Scientist: The target is the minor tail protein of Klausavirus: MKAKREPRTFDFRETYWGHNFSVHGVPTKKNPGKWKRGKFTGWTISTPRPQPGDRMIWQTKLGHIVAKITHVDPYRDPQDMAKVKGRILERVRE
The starting nanobody, numbered sequentially, is: DVQLQASGGGSVQAGGSLRLSCVASQNLAIFALAGWYRQVPGSQRERVALINGDQTYFAGSVEGRFTISRDNAKNSIYLQMNNLKPEDSAVYYCRALGSDFYWGQGTQVTVSS

Structure prediction before any mutation:
């Protein structure tokens, strides 16, 4: 019941041992070369692993992205990895 | 599903070198995050090297001795292991994000004194 816990923010603008990620877009069903707007899937390496409702931040060429994680599929091995899905909340230009 | 196969292990004396290869069954140009892991019997599998885009990361016990690289044209990642020590003996496995939960068979590295 995620309404009762404070969301964490996983700030991946700096990556290091045990703190890393990869994200990419989600293709649409109707147009395979097109991406669903504002959606992403990816993987995280972190301790603790994220949960649904948590946020991610990552660097872009022009600034950074703030995103909400909506789904987490944790790996049993290695225990610090998870598959994630989410949506972009904000694209910050800098 | 993408499957990963590690190879290139063998027996060497301490101070020697080995180059491990990990080949994917399909084109993995989208693999931005991949790594090498090792396991000694009776212990948990541990991460030893990671590559994320152009950046590389290493466990402290292998830093300065191991390097990791990727060749997207060959769907491969590599682990160059130099100045090997007996404590580096383990089964080595590779894993890339964008593949399923499959570890595959590892490759044995044995370093003797």
């Amino acid at each position: 019941m995620k309404a009762k816990r404070e969301p964490r923010t996983f700030d991946f603008r700096e990556t290091y041992w045990g703190h890393n990620f990869s994200v990419h877009g989600v293709p649409t069903k109707k147009n395979p070369g097109k991406w669903k707007r504002g959606k992403f899937t990816g993987w995280t390496i972190s301790t603790p692993r994220p949960q649904p409702g948590d946020r991610m931040i990552w660097q872009t060429k022009l600034g950074h992205i703030v995103a909400k994680i909506t789904h987490v599929d944790p790996y049993r091995d290695p225990q610090d990895m998870a598959k994630v899905k989410g949506r972009i909340l904000e694209r910050v230009r800098e | 599903d993408v499957q990963l196969q590690a190879s290139g292990g063998g027996s060497v004396q301490a101070g020697g070198s080995l180059r491990l290869s990990c080949v994917a069954s399909q084109n993995l140009a989208i693999f931005a995050l991949a790594g090498w892991y090792r396991q000694v019997p009776g212990s948990q599998r541990e991460r030893v090297a990671l590559i994320n885009g152009d950046q590389t990361y290493f466990a402290g016990s292998v830093e300065g001795r191991f390097t990791i690289s990727r060749d997207n044209a060959k769907n491969s990642i590599y682990l160059q292991m130099n100045n090997l020590k007996p404590e580096d003996s383990a089964v080595y496995y590779c894993r890339a994000l964008g593949s399923d939960f499959y570890w595959g068979q590892g490759t044995q590295v044995t370093v003797s004194s």

Colleague: All structures and outcomes here reflect how a computer model pictures the interface, and none is an experimental measurement.

Scientist: What does N52S+L97M do to the nanobody?

Colleague: It is predicted to bind far worse. In the parent, N52 in CDR2 hydrogen-bonds to target N20 and the F21 backbone, while L97 in CDR3 rests against target W43 and M81. Serine may be too short for those bonds, but the variant has no reliable placement to check.

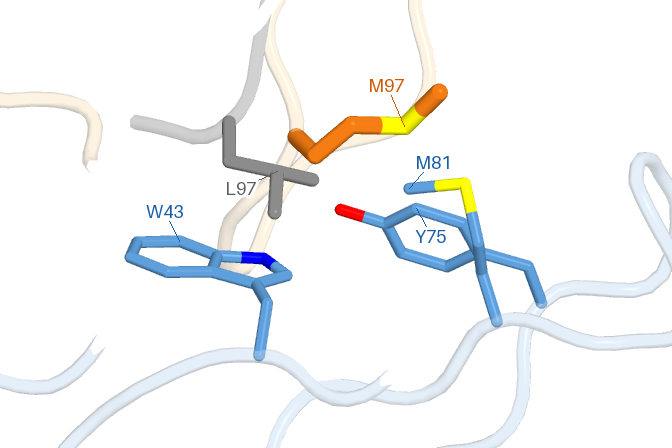
L97M overlaid on the parent's pose near target W43, Y75 and M81, with the old side chain gray, the new orange and target residues blue. Only one of the repeated predictions is pictured each time, with dashes for its possible hydrogen bonds; the discussion ignores those that don't recur across predictions.

Scientist: And Q55N+F58Y, both in CDR2?

Colleague: Predicted binding is unchanged, so the parent stays. Q55 only grazes target T15, and asparagine loses that touch. Either ring at 58 just brushes target W17.

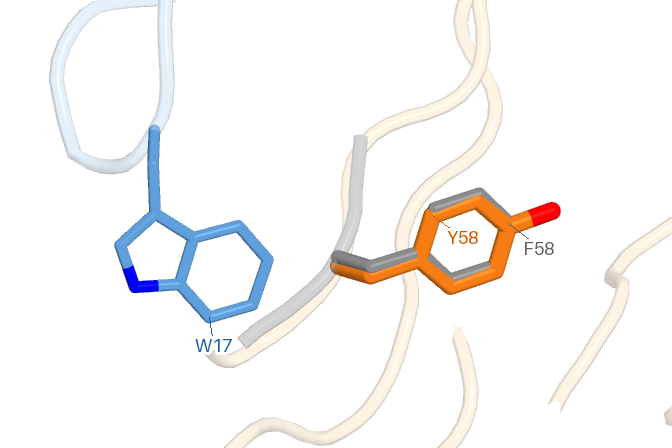
F58Y beside target W17.

Scientist: What about L33V+N52I?

Colleague: That scores below the parent, and its placement is uncertain. L33 in CDR1 normally lies against target F21, S22 and I45. Valine has less reach, and isoleucine cannot reproduce N52's side-chain hydrogen bonds, so either replacement could be responsible.

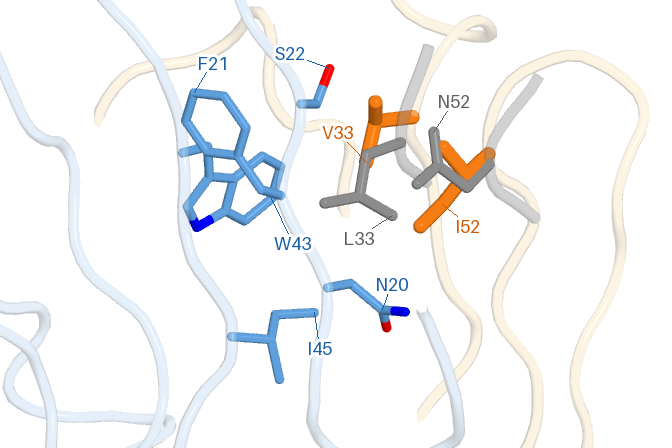
L33V+N52I with target N20, F21, S22, W43 and I45.

Scientist: How does L33K+F101M fare?

Colleague: It is expected to reduce affinity, and no dependable pose emerges. Lysine brings a charge to L33's largely nonpolar site, which may be costly. Methionine also removes the CDR3 ring that lay against target Y75.

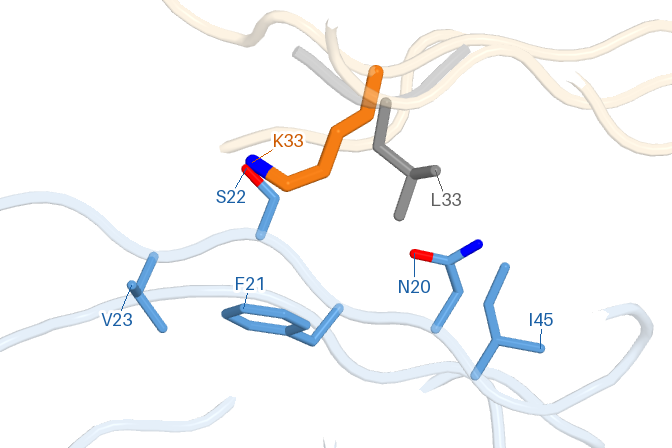
L33K superimposed on the parent's pose near target N20, F21, S22, V23 and I45.

Scientist: Next is F58Y+F101P.

Colleague: It scores level with the parent. Y58 again skims target W17, while proline gives up F101's contact with target Y75. That contact appears dispensable here.

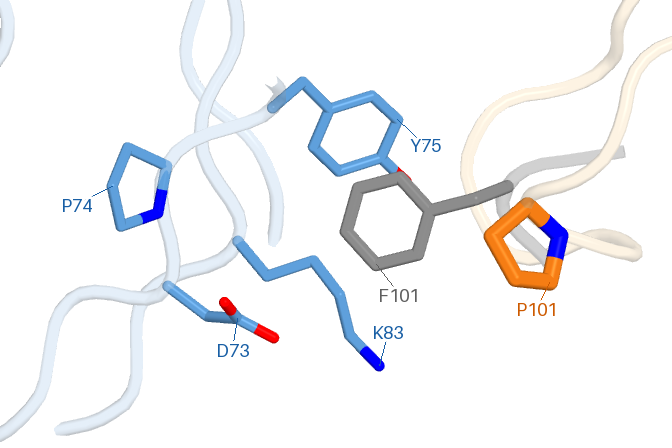
F101P near target D73, P74, Y75 and K83.

Scientist: What happens with L50M+L97V?

Colleague: Predicted binding is reduced. L50 in CDR2 sits against target W17 and I45, and L97 against target W43 and M81. Both replacements stay hydrophobic, so shape may matter, though the model cannot place this variant with confidence.

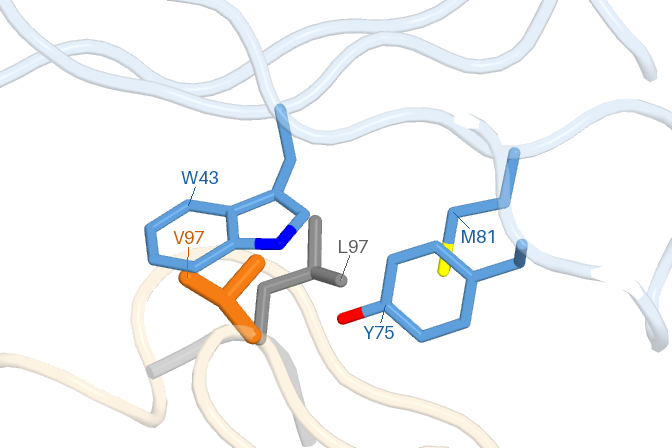
L97V near target W43, Y75 and M81.

Scientist: And L97I+G98L, within CDR3?

Colleague: Expected affinity holds steady. I97 keeps leucine's contacts with target W43 and M81 and adds a backbone hydrogen bond to target Y75. L98 loses glycine's faint touch on target W43, and framework W103 comes off target P78. Gains and losses may cancel.

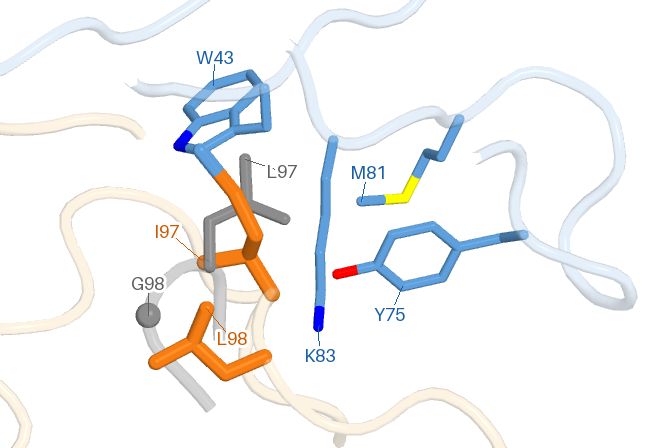
L97I+G98L with target W43, Y75, M81 and K83.

Scientist: Where does L50G+F58W land?

Colleague: Far below the parent, with no trustworthy pose. Glycine removes the side chain that met target W17 and I45, plausibly leaving a gap. Tryptophan also adds bulk at 58, so the causes cannot be separated.

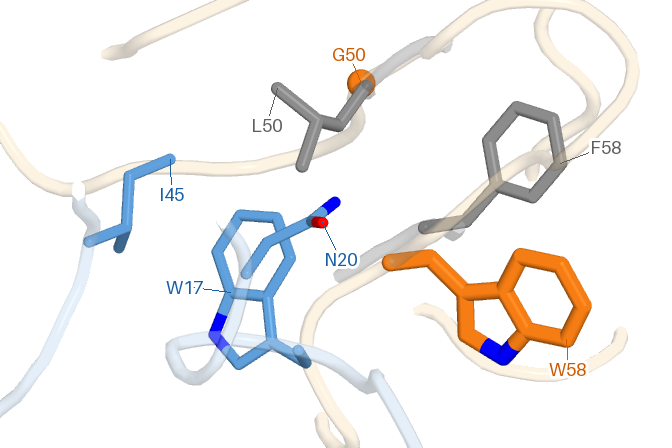
L50G+F58W near target W17, N20 and I45.

Scientist: What about L33S+L97V?

Colleague: It is predicted to diminish binding sharply, and its position on the target is unresolved. Shortening both leucines probably thins the packing against target F21 and I45 at one site, and W43 and M81 at the other.

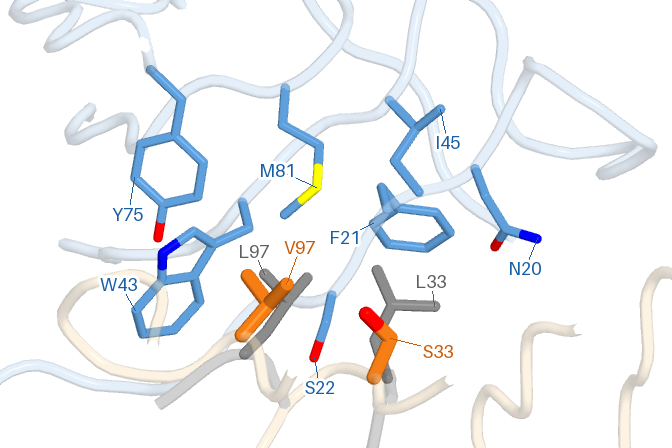
L33S+L97V laid onto the parent's pose with target N20, F21, S22, W43, I45, Y75 and M81.

Scientist: How about Y57Q+L97F?

Colleague: Predicted binding is about the same, so the starting design remains the parent. In CDR2, Q57 gives up tyrosine's contacts with target T15 but still touches Y16 and W17, and hydrogen-bonds to target N20 and the W17 backbone. F97 trades target W43 for I45. Those gains may be offset as N52 loses its bond to target F21 and F101 leaves target Y75.

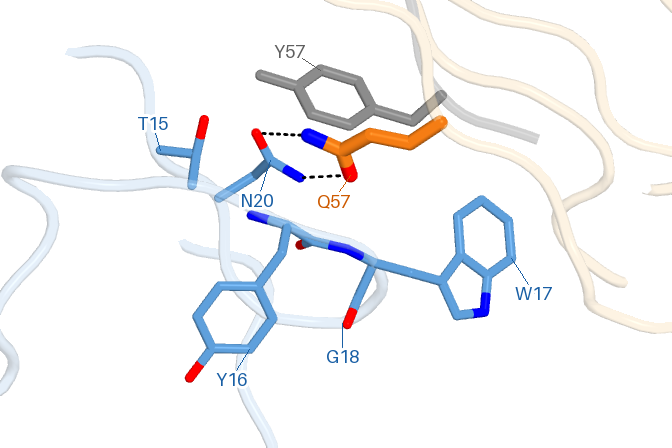
Y57Q with target T15, Y16, W17, G18 and N20.

Scientist: And Q55R+F101Y?

Colleague: This pair is predicted to bind better and becomes the parent. R55 grazes target T15 as glutamine did, and Y101 meets target Y75 as phenylalanine did, so the contacts don't explain the gain.

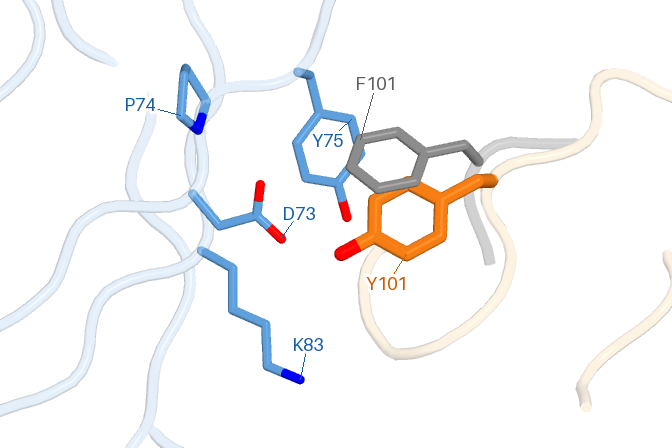
F101Y near target D73, P74, Y75 and K83.

Scientist: What does A29Y+S99D do to that parent?

Colleague: It is expected to enhance affinity, and both replacements carry forward. Neither old residue had a consistent contact. Now Y29 in CDR1 lies against target H24 and W43, and D99 in CDR3 forms a salt bridge with target K83. The longer reach, the complementary charge or both could be helping.

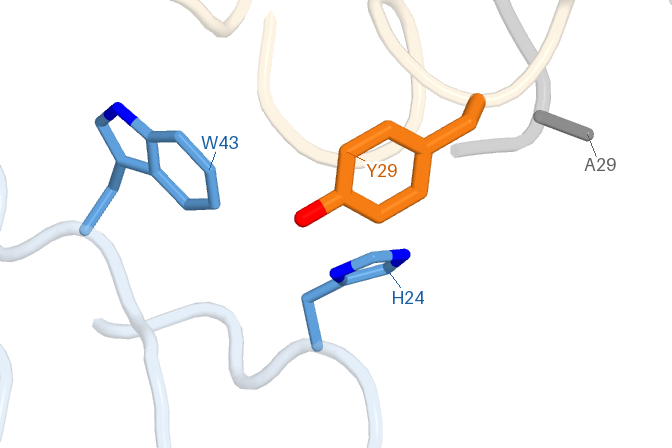
A29Y near target H24 and W43, with the old binder laid onto the new pose.

Scientist: Then Y29V+L33I?

Colleague: Predicted binding is greatly reduced. Valine loses Y29's contacts with target H24 and W43. I33 keeps target S22 and gains F21, but leaves W43 and I45. Binder L50 shifts from target N20 to W17, and binder G98 loses a backbone bond to target Y75. Losing the packing around target W43 may explain the drop.

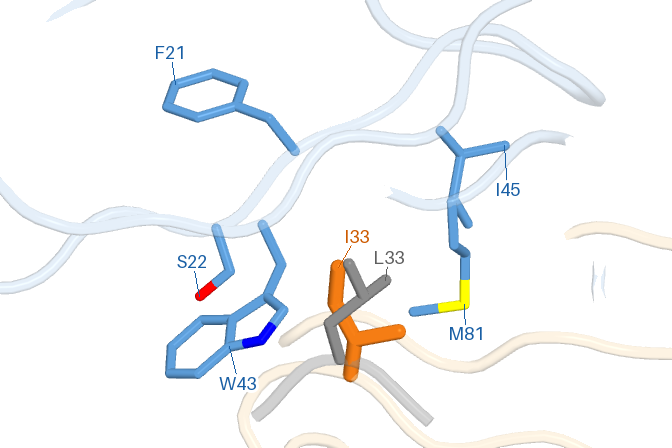
L33I with target F21, S22, W43, I45 and M81.

Scientist: What comes of Y57F+Y101L?

Colleague: It is predicted to boost binding, making it the new parent. F57 loses the hydrogen bond to target T15 but still covers target T15, Y16, W17 and N20. Y101 had no stable contact in the preceding parent, whereas leucine nestles against target Y75 and M81, a possible source of the gain.

Elsewhere in the binder, L33 reaches target N20, D99 adds a backbone bond to target K83, and Y29 leaves target W43. R95 trades target Y75 and a bond to the D77 backbone for M81.

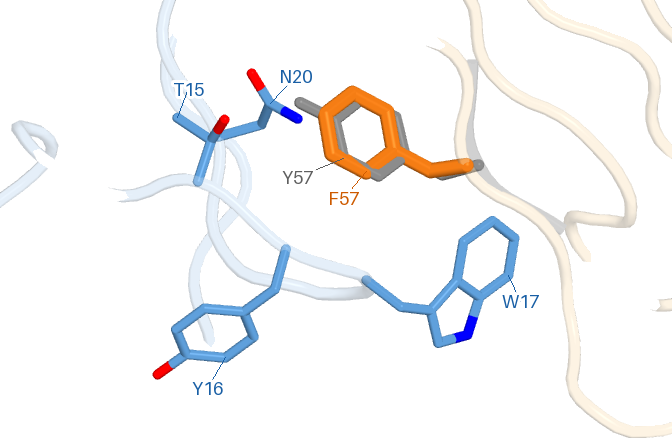
Y57F with target T15, Y16, W17 and N20.

Scientist: And F58H+A59Y?

Colleague: That is predicted to bind much worse, with no settled pose. F58 only skims target W17, but A59, also in CDR2, sits directly against it. Tyrosine may be too large there, although histidine could contribute.

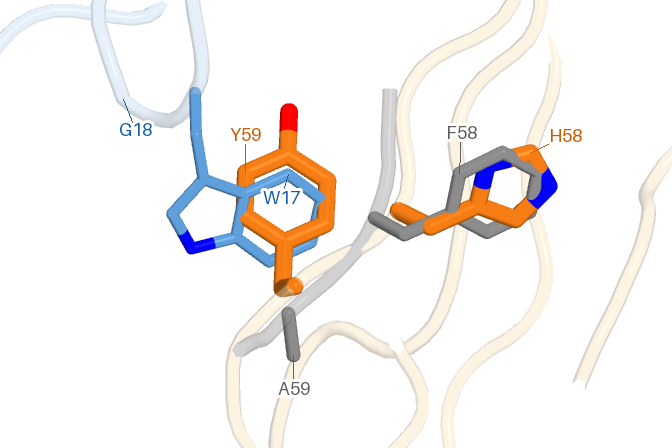
F58H+A59Y overlaid on the parent's pose near target W17 and G18.

Scientist: What about F31W+L33W, in CDR1?

Colleague: It scores far below the parent. Neither residue at 31 engages the target consistently. W33 hydrogen-bonds to target N20 and reaches M81, but loses F21. Binder N52 gains packing on target N20, while binder R95, D99 and W103 lose contacts with target M81, K83 and D77, respectively. The larger ring may be displacing its neighbors.

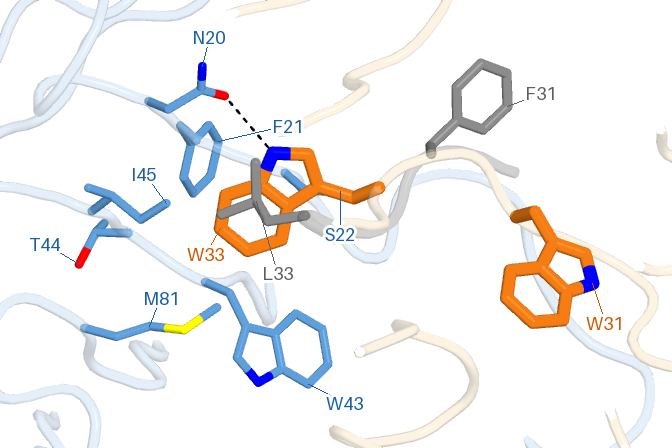
F31W+L33W near target N20, F21, S22, W43, T44, I45 and M81.

Scientist: How does L97Y+L101K do?

Colleague: It is expected to reduce affinity, so the parent stays. Y97 meets target W43 as leucine did, but K101 abandons target Y75 and M81, perhaps because a charge suits that surface poorly. Binder L33 also loses target N20, and binder R95 loses target P78 and M81.

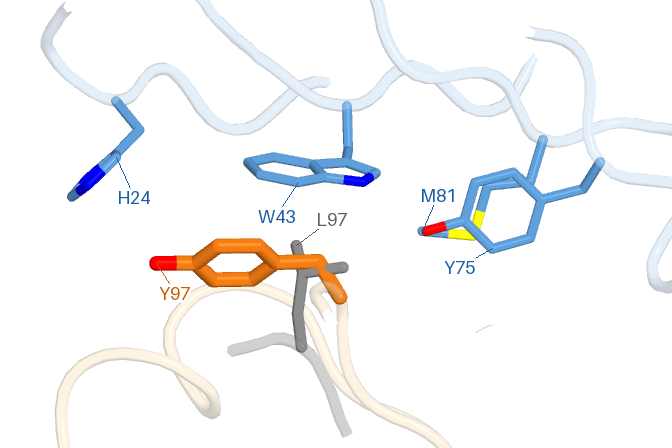
L97Y with target H24, W43, Y75 and M81.

Scientist: Which design is best overall?

Colleague: The one carrying A29Y+Q55R+Y57F+S99D+F101L. It is predicted to bind far better than the start, with a confidently modelled interface. Its sequence is: DVQLQASGGGSVQAGGSLRLSCVASQNLYIFALAGWYRQVPGSQRERVALINGDRTFFAGSVEGRFTISRDNAKNSIYLQMNNLKPEDSAVYYCRALGDDLYWGQGTQVTVSS

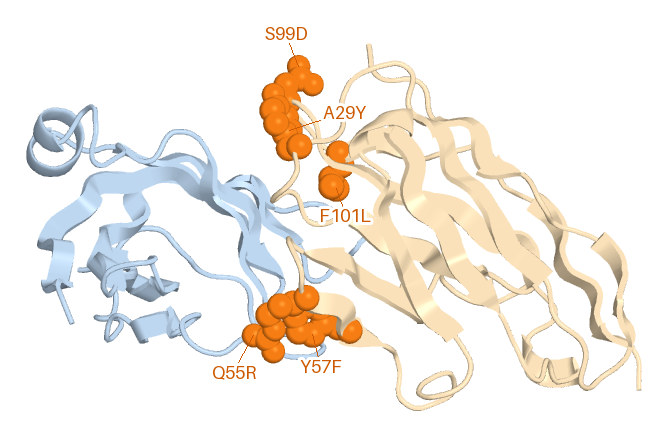
The final complex, with the target pale blue, the binder pale orange and side chains that differ from the start as orange spheres.

Scientist: So what does this target want from a binder?

Colleague: The predictions favor well-fitted hydrophobic side chains surrounded by polar contacts. Binder L33 and L50 cover the target strands around N20 and I45, and every step replacing either scores lower. L97 meets target W43, with isoleucine or phenylalanine tolerated in the pairs tried, and L101 fits against target Y75 and M81. Binder F57 and the small A59 suit the target's W17 loop, while Y29 reaches target H24.

For polar contacts, the predictions favor binder N52 bonding to target N20 and F21, R55 bonding to target T15 in the final model, and D99 beside target K83. The framework contributes too, though no step alters it: R45 and R47 pair with target D77 and D80, and Y37 and W103 rest against target P78.

The predictions argue against shrinking, enlarging or reshaping L33 and L50, removing the amide at 52, adding bulk at 59, and placing lysine at 33 or 101. Since every step makes two replacements, each single-position preference remains an inference.